Researcher: The target is a DUF559 domain-containing protein from Bifidobacterium, possibly just one domain of it.

Target sequence: MRLVLWPGPQNHVSAYPGRLRCTDPVTTWAMHANRLEDEELVVLGDSMMRRNGRLKRAGLEDFQLYVDRLDDLERYADLKRTRAIRGITKMRRAIRLMREDTDSSQETRTRIALMRYGLPCPEVNHPIRIGRSSQMFLADMAYPDLKVIVEYDGRHHASQWLADIKRREALEDEGWLYVQVTAENLADESSQEMLAERVAQRMSRHSAKPVKLRDRMIVREIVDGRRKHG

The starting design is an 81-residue minibinder: MTITVVPDEEGKNFSLAVVFKDKNGDFHFLQYFAQADSFEELLEFVKELAKEIAEEYGIEISEEPEIEEDEDGEYYFIDFN

The predicted pose of the binder on its target:
């Protein structure tokens, strides 16, 4: 056996599963659609669109074009009696929740947790000018109209703690309300609800009406938006 | 860890896509290209690759993966969970 390793990213070649090369990220994501839970499909998709340019393998348009092509192939398959492509509806739902430029999968899981309780989708990777500096703080998630920041912090480190405090104080001096998220806040449904309530309370301080949570939704309910499941 | 394997039309060139979660729950996506005379020969490489990745990231994988072939025989899922 001759072994040739290709450790770099491939060219953005989309492939129909079954006959074409499918090492590209969008095709791989599609091939996992029927094997992953709805949320994890969103998380996988976001992981292929990282803010870090070395890790950014695709954009939302690439996913949309691929799924549109699968829809076309599915219609052709009905006419030619070939096999249906599994998971297309699931893929379309996932794309509606996927966002470019996250820095970690836990940011995506945080974003979804907030939306499960009826909060609007926050802006991802939102730039904020601090003071007179030309330097921007990039917030993991933000509700800019209400000046609320939601930051996922997977670890505290002693040398970083003081810098984090100073940055948070500067943001608060500019009128931003800050919510810090850790893995504990995401550990179960009860913890996620408590997190969503903390965010809603911050939003309510800058809103004309109190921001209220809804009963926890599944991914389909978040996307479809027009129907409640009780 | 799941490794998706797509053979070319001749069954001698294989595209490998590795998807796994690290200890922090972050997804990783790695790509490889391999030549082999058969899938059976490729499978031994895939097992060694999975072990190397697992050691690097400090995750556990099964010794004997489950292999699923798609309905048309066009690709494989090799599951080390």
């Amino acid at each position: 056996m001759r072994l040739v390793l290709w450790p770099g990213p491939q060219n953005h070649v989309s492939a129909y599963p079954g006959r074409l090369r499918c090492t590209d990220p969008v095709t791989t994501w599609a091939m996992h659609a029927n094997r992953l839970e709805d949320e994890e499909l969103v998380v996988l998709g976001d992981s292929m669109m990282r803010r870090n340019g070395r890790l950014k393998r695709a954009g939302l348009e690439d996913f949309q074009l691929y799924v549109d092509r699968l829809d076309d192939l599915e219609r052709y398959a009905d006419l030619k009696r070939t096999r249906a492509i599994r998971g297309i509806t699931k893929m379309r739902r996932a794309i509606r929740l996927m966002r470019e430029d996250t820095d970690s999968s836990q940011e995506t899981r945080t974003r979804i947790a907030l939306m499960r309780y009826g909060l609007p989708c926050p802006e991802v990777n939102h730039p904020i000018r601090i003071g007179r500096s030309s330097q921007m703080f990039l917030a993991d998630m933000a509700y800019p109209d209400l000046k609320v920041i939601v930051e996922y912090d997977g670890r505290h480190h002693a040398s970083q703690w003081l810098a984090d405090i100073k940055r948070r104080e500067a943001l608060e001096d500019e009128g931003w309300l800050y919510v810090q998220v850790t893995a504990e806040n995401l550990a179960d449904e009860s913890s996620q609800e408590m997190l969503a309530e903390r965010v809603a309370q911050r939003m309510s301080r800058h809103s004309a009406k109190p921001v209220k949570l809804r009963d926890r939704m599944i991914v389909r309910e978040i996307v479809d938006g027009r129907r409640k499941h009780g | 860890m799941t490794i998706t394997v797509v053979p070319d039309e001749e069954g001698k060139n294989f595209s490998l896509a590795v998807v796994f979660k690290d200890k922090n729950g972050d997804f990783h996506f790695l790509q490889y290209f391999a030549q082999a005379d058969s899938f059976e020969e490729l499978l031994e490489f895939v097992k060694e690759l999975a072990k190397e990745i697992a050691e690097e990231y400090g995750i556990e994988i099964s010794e004997e993966p489950e292999i699923e072939e798609d309905e048309d025989g066009e690709y494989y899922f090799i599951d080390f969970n």

What does the site look like?

Modeller: It spans target helices carrying Thr28, Met31, His32, Glu40, Val43, Leu44 and Ser105, a strand from Arg21 to Thr23, and neighbouring loops. The binder meets it mainly with its own strands. Every structure and effect on binding here comes from prediction, not from laboratory testing.

Researcher: What does A17Q+D26E do? Binder Ala17 rests on target Thr28, while binder Asp26 lies against target Ser105 and hydrogen-bonds to its backbone.

Modeller: Predicted affinity decreases sharply. Glu26 gains a salt bridge to target Arg50, but Gln17 only grazes the surface. The binder shifts, its Thr4 leaves target Met31, and its Gln31 loses hydrogen bonds to target Thr23 and Arg57. Glutamine may be too large for alanine's place, though the changes aren't separated. We keep the starting design.

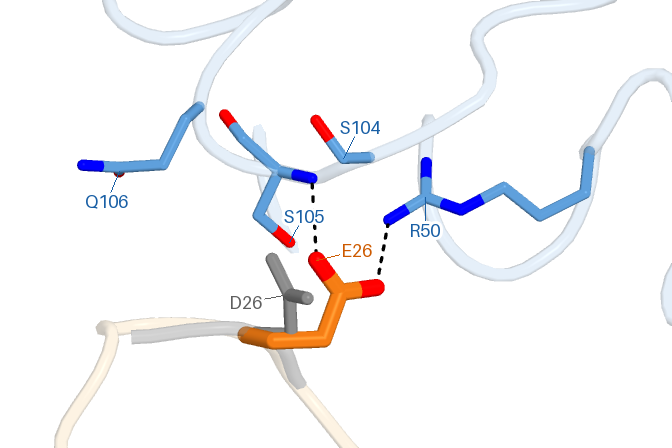
D26E near target Arg50, Ser104 and Ser105, with the old side chain gray, the new one orange and target residues blue. In every panel, a dashed line is a polar contact in that particular model; the description keeps to bonds found in a majority of the models.

Researcher: And N24I+D26L? Binder Asn24 brushes target Gln106, and Asp26 has its bond to target Ser105.

Modeller: This variant is predicted to bind far more weakly, and it cannot be placed reliably on the target. There are no new contacts to interpret, but leucine cannot make aspartate's side-chain hydrogen bonds, which may contribute.

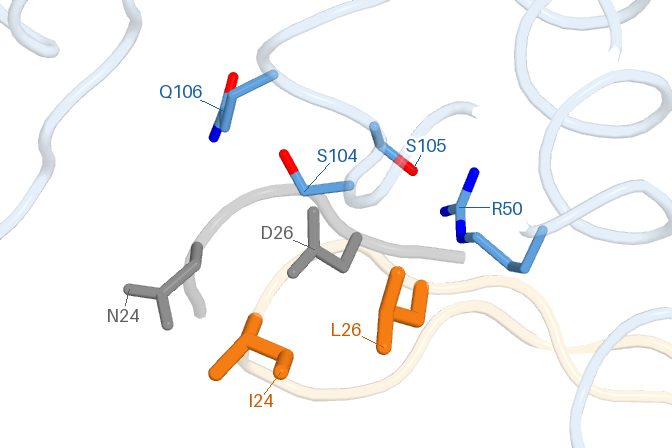
N24I+D26L beside target Ser104, Ser105 and Gln106.

Researcher: What about K21N+D26N? Besides Asp26, this replaces binder Lys21, which forms a salt bridge with target Glu40 but sits near the positive target Arg109.

Modeller: The modelled interaction gets weaker. In a shifted pose, Asn21 hydrogen-bonds to both target residues, and Asn26 keeps the bond to target Ser105. Neutral amides apparently don't make up for the charges removed, though either change could be responsible.

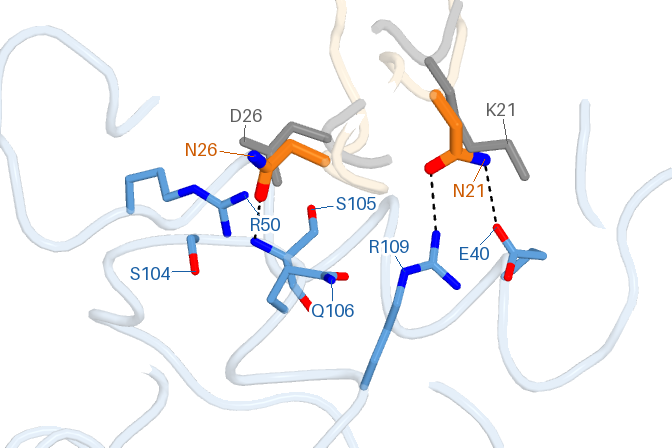
K21N+D26N with target Glu40, Ser105 and Arg109.

Researcher: How does D26E+F33S fare? Asp26 is again against target Ser105, and binder Phe33 only skims target Arg21.

Modeller: It is predicted to be neutral. Glu26 keeps the backbone bond to target Ser105 and reaches target Arg50, while Ser33 pairs backbone to backbone with target Val4. Binder Asp79 loses its salt bridge to target Arg35. Since glutamate can be accommodated at 26, A17Q becomes the likelier culprit in the first variant. The starting design stays.

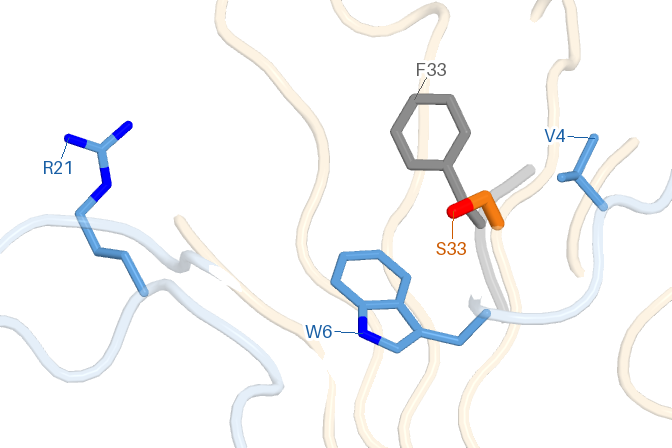
F33S near target Val4, Trp6 and Arg21.

Researcher: Next is G25E+E74Y. Binder Gly25 hydrogen-bonds through its backbone to target Arg109, and binder Glu74, in a loop, has no lasting contact.

Modeller: Predicted affinity increases, making this the best design so far. Glu25 keeps the backbone bond, Tyr74 also stays off the target, and a shift brings binder Ala17 against target Thr23. A negative charge near the arginine might help, but no salt bridge appears, so the contacts leave the gain largely unexplained.

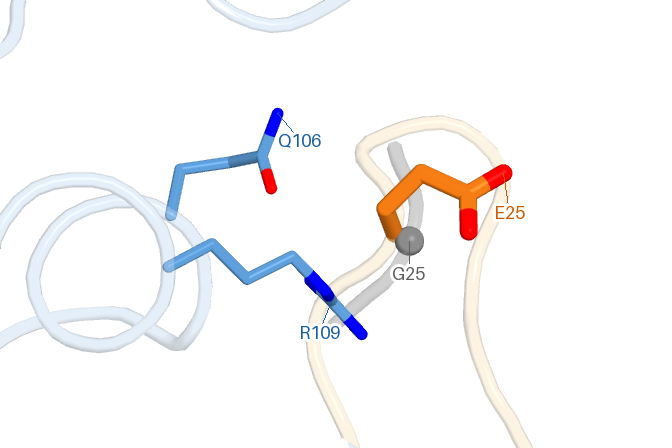
G25E beside target Gln106 and Arg109.

Researcher: On that design, what does T4I+F27Y do? Binder Thr4 now just grazes target Thr23, Met31 and His32. Binder Phe27 lies on target Val43 and Leu44, with a backbone bond to Ser105.

Modeller: The pair is predicted to be advantageous, and both are carried forward. Ile4 settles against target Thr28 and Met31. Tyr27 keeps the old contacts and adds a hydrogen bond to target Glu40, and as the pose shifts, binder Thr2 bonds to target His32. Both changes look suitable: isoleucine offers methionine more nonpolar surface, and tyrosine puts a hydroxyl at the polar rim of a hydrophobic patch.

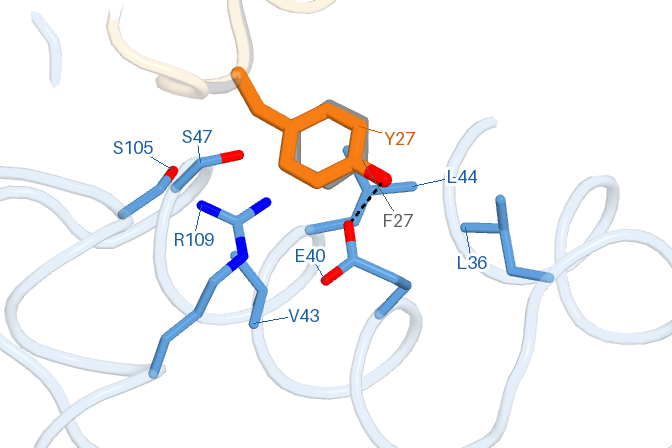
F27Y among target Glu40, Val43, Leu44 and Ser105.

Researcher: Then D72N+F77I? Binder Asp72 has no regular partner, while binder Phe77 covers target Met31, His32 and Arg35.

Modeller: That is predicted to bind more weakly, so neither change stays. Asn72 remains free, and Ile77 reaches only Arg35. The binder moves, regaining its Asp79 salt bridge to that arginine but losing its Thr2 bond to target His32. Reduced coverage of the target helix is a plausible cost.

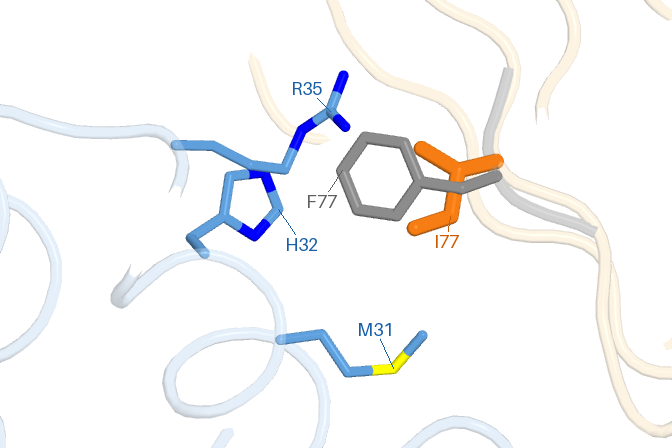
F77I facing target Met31, His32 and Arg35.

Researcher: What happens with S15G+A34V? Binder Ser15 sits against target Cys22, and binder Ala34 makes no persistent contact.

Modeller: The modelled interaction gets stronger, and this becomes the best design so far. Gly15 forms a backbone-to-backbone hydrogen bond with target Arg21, and binder Phe33 now meets target Cys22. Removing a side chain may let the strands approach more closely. Val34 stays off the target, though valine suits strands and could help indirectly.

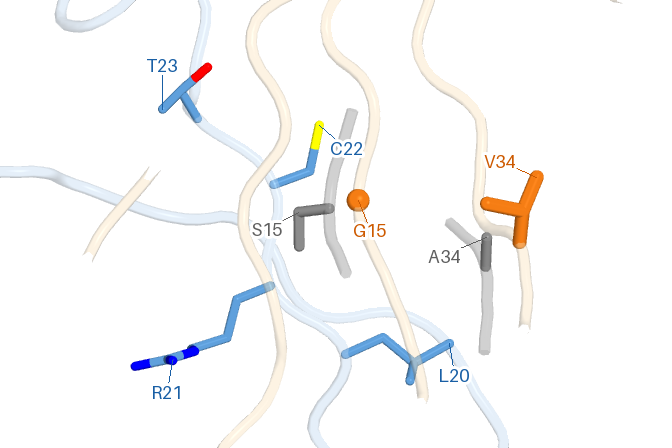
S15G+A34V, with target Leu20, Arg21, Cys22 and Thr23.

Researcher: And E25L+Q31N? Binder Glu25 has the backbone bond to target Arg109. Binder Gln31 touches target Cys22 and hydrogen-bonds to Arg57 and the Thr23 backbone.

Modeller: Predicted affinity is about unchanged, so we don't adopt it. Leu25 keeps the backbone bond and leans on target Gln106, suggesting that charge isn't essential there. The shorter Asn31 loses target Thr23 but holds Cys22 and Arg57, which may be enough.

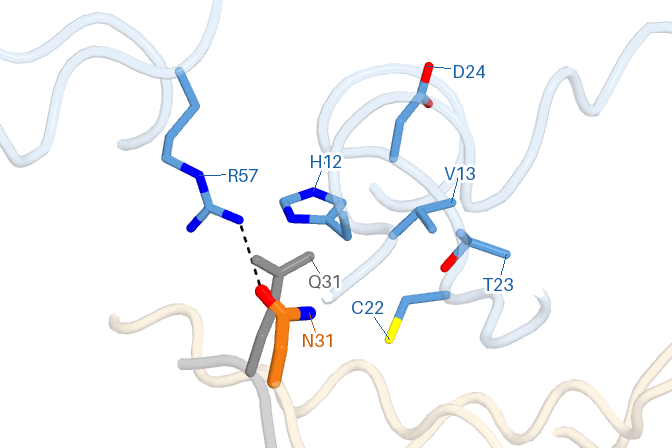
Q31N near target Cys22, Thr23 and Arg57.

Researcher: How about V6D+N13V? Binder Val6 rests against target Arg21, and binder Asn13 against target Leu20.

Modeller: They are predicted to be deleterious together. Both contacts survive, and Asp6 even adds contact with target Cys22 and hydrogen bonds to Thr23. The contacts don't explain the decline, although stripping water from a carboxylate could cost more than those bonds return.

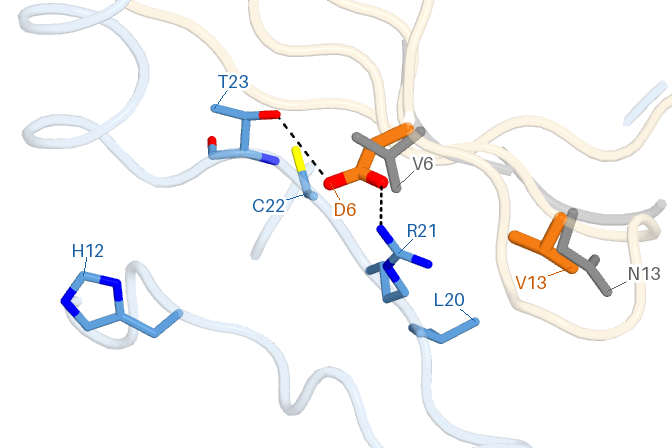
V6D+N13V along target Leu20, Arg21, Cys22 and Thr23.

Researcher: What of V6I+Q31M, with Val6 on target Arg21 and Gln31 bonded to target Thr23 and Arg57?

Modeller: Predicted affinity decreases. Ile6 spreads across target Arg21, Cys22 and Thr23. Met31 of the binder still touches target Cys22 but loses both hydrogen bonds, even though binder Phe29 picks up a backbone bond to Arg57. Given the asparagine result, position 31 probably prefers an amide, but Ile6 could share the blame.

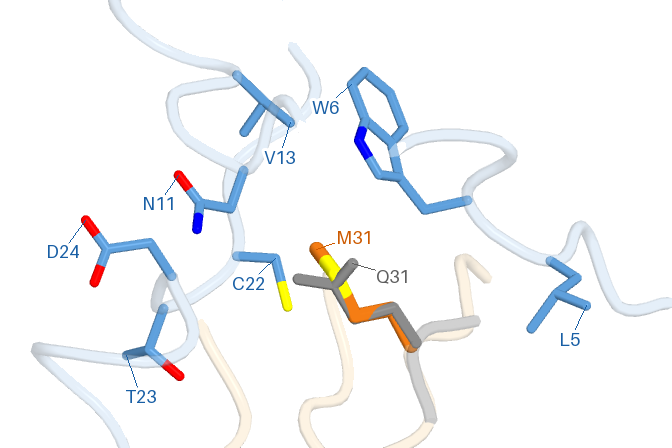
Q31M near target Val13, Cys22 and Thr23.

Researcher: Now D8N+E69M. Binder Asp8 brushes target Arg21. Binder Glu69 touches target Met1 and pairs with the backbone of Arg2 and Val4.

Modeller: This is predicted to be tolerated, without a gain, so it isn't kept. Asn8 only skims target Arg19 and Arg21, and Met69 has no stable contact. Losing that pairing at no apparent cost suggests that this edge contributes little.

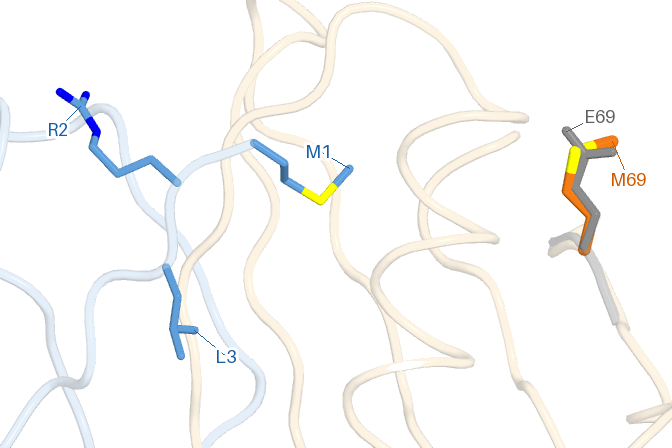
E69M beside target Met1, Arg2 and Leu3.

Researcher: What does Y27I+D70Y do? Binder Tyr27 bonds to target Glu40 and covers Val43 and Leu44, while binder Asp70 lightly touches target Val4, Leu5 and Trp6.

Modeller: The variant is predicted to bind more weakly. Ile27 keeps the hydrophobic contacts and reaches target Ser47 but loses Glu40, and neighbouring binder Asp26 no longer nestles against target Ser104 and Ser105. Tyr70 meets target Val4 and hydrogen-bonds to Arg35. Those additions apparently don't repay the loss of the ring and hydroxyl at 27.

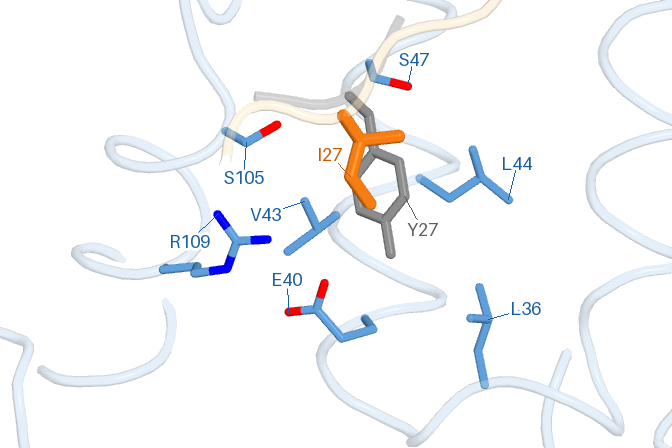
Y27I among target Glu40, Val43, Leu44 and Ser47.

Researcher: And F33Y+D70K? Binder Phe33 now lies on target Ala15, Leu20 and Cys22, and Asp70 has those same light contacts.

Modeller: Here the modelled interaction gets weaker. Tyr33 trades target Ala15 for contact and backbone pairing with Val4. Lys70 puts a positive charge near target Arg35, so repulsion is a likely cause, though the repositioned ring may also matter.

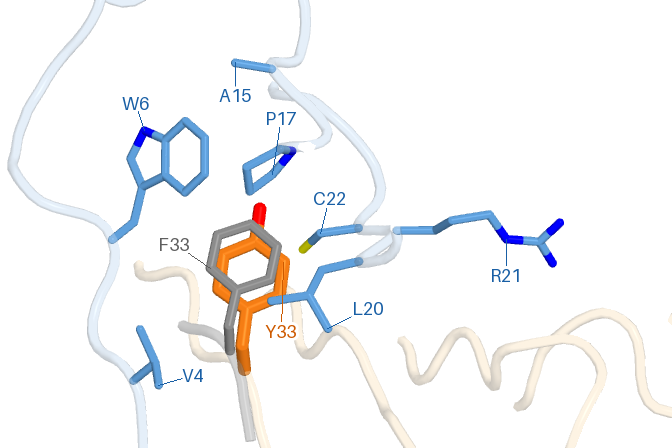
F33Y near target Val4, Ala15, Leu20 and Cys22.

Researcher: What about G15A+D26E? Binder Gly15 pairs with the target Arg21 backbone, and Asp26 sits against target Ser104 and Ser105.

Modeller: The combination is predicted to be damaging. Glu26 again reaches target Arg50. Ala15 touches target Leu20 and Cys22 but loses the backbone bond, while binder Ile4 leaves target Thr28 and binder Gln31 leaves Cys22. Since D26E appeared in a neutral variant, I suspect that even a methyl group at 15 holds the strands apart.

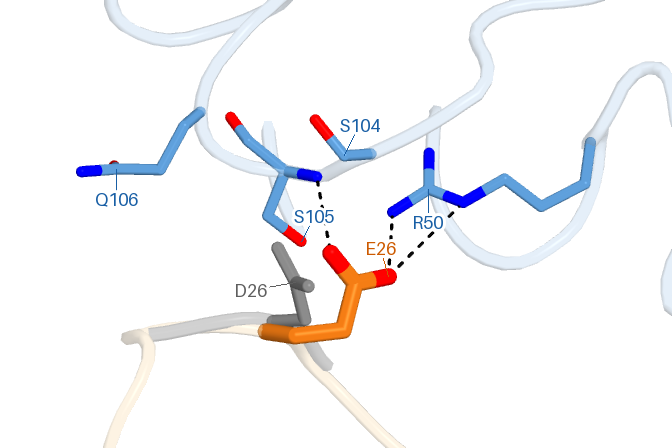
D26E with target Arg50, Ser104 and Ser105.

Researcher: How does F14E+D26L fare? Binder Phe14 has no consistent target contact, and Asp26 bonds to the target Ser105 backbone.

Modeller: Predicted affinity decreases steeply, and no trustworthy binding arrangement emerges. Both variants with Leu26 behave this way, which points to a need for a polar side chain there. Neither isolates it, however, and replacing Phe14 with a charge could disturb the binder's own fold.

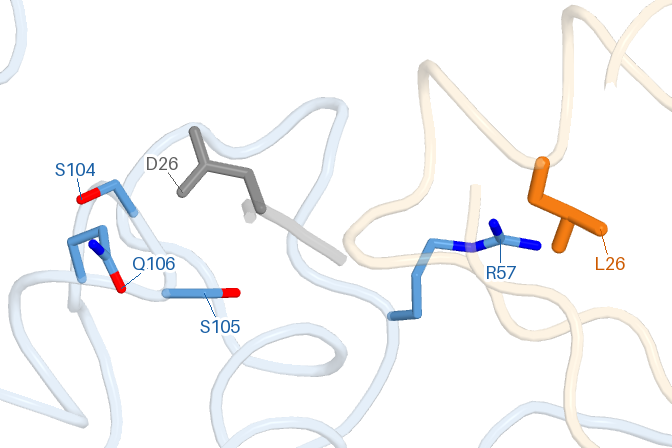
D26L, with the variant laid onto the earlier design's pose, near target Ser104, Ser105 and Gln106.

Researcher: And Y75F+F77V? Binder Tyr75 lies against target Trp6 and Met31, and Phe77 covers target Met31, His32 and Arg35.

Modeller: The pair is predicted to be neutral and isn't adopted. Val77 retains only Arg35, as isoleucine did, but Phe75 extends to target Val4 and Gln10, and binder Phe39 reaches target Met1. These gains may offset the smaller side chain at 77.

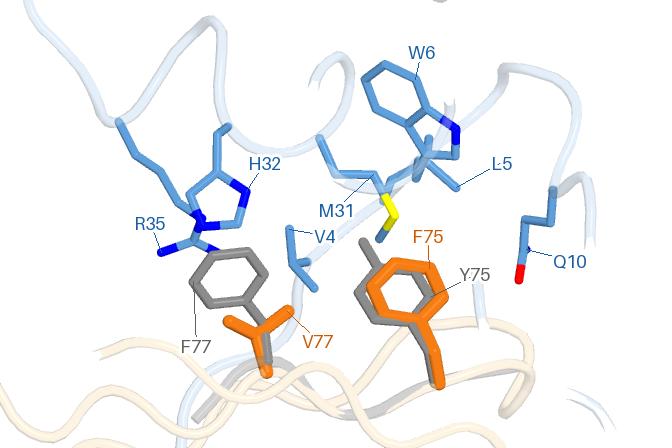
Y75F+F77V with target Val4, Trp6, Met31, His32 and Arg35.

Researcher: Which design is best overall?

Modeller: The one carrying T4I+S15G+G25E+F27Y+A34V+E74Y. It is predicted to bind far more tightly than the starting design, with a confidently modelled interface.

Final sequence: MTIIVVPDEEGKNFGLAVVFKDKNEDYHFLQYFVQADSFEELLEFVKELAKEIAEEYGIEISEEPEIEEDEDGYYYFIDFN

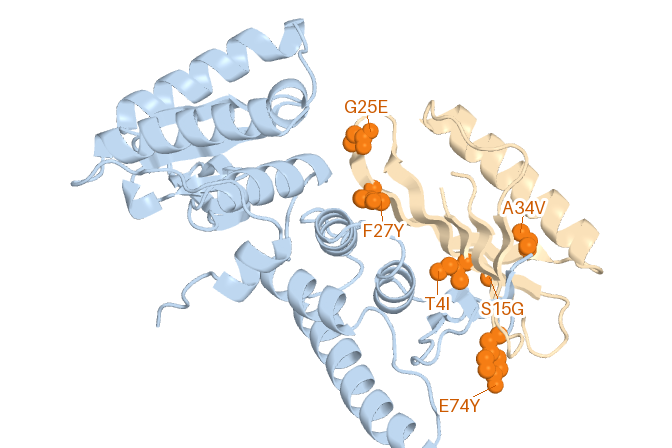
The final complex, with the target pale blue, the binder pale orange and side chains that differ from the start as orange spheres.

Researcher: So what does this target want from a binder?

Modeller: The predictions favor nonpolar coverage of its helices: binder Ile4 on target Thr28 and Met31, Phe29 on target Pro25 and Met48, and Tyr75 and Phe77 around target Met31, with some room for exchange between those last two. Binder Tyr27 suits target Val43 and Leu44 while bonding to Glu40.

They also favor polar partners around that surface: lysine at binder position 21 for target Glu40, an acidic residue at 26 for target Ser105, and an amide at 31 for target Arg57. Along the target's Arg21 strand, they favor glycine at binder position 15 and a small residue at 17.

The changes to avoid, by these predictions, are a side chain at 15, bulk at 17, nonpolar replacements at 26 or 31, aspartate at 6, and positive charge at 70 near target Arg35. All changes came in pairs, so these individual preferences remain inferences.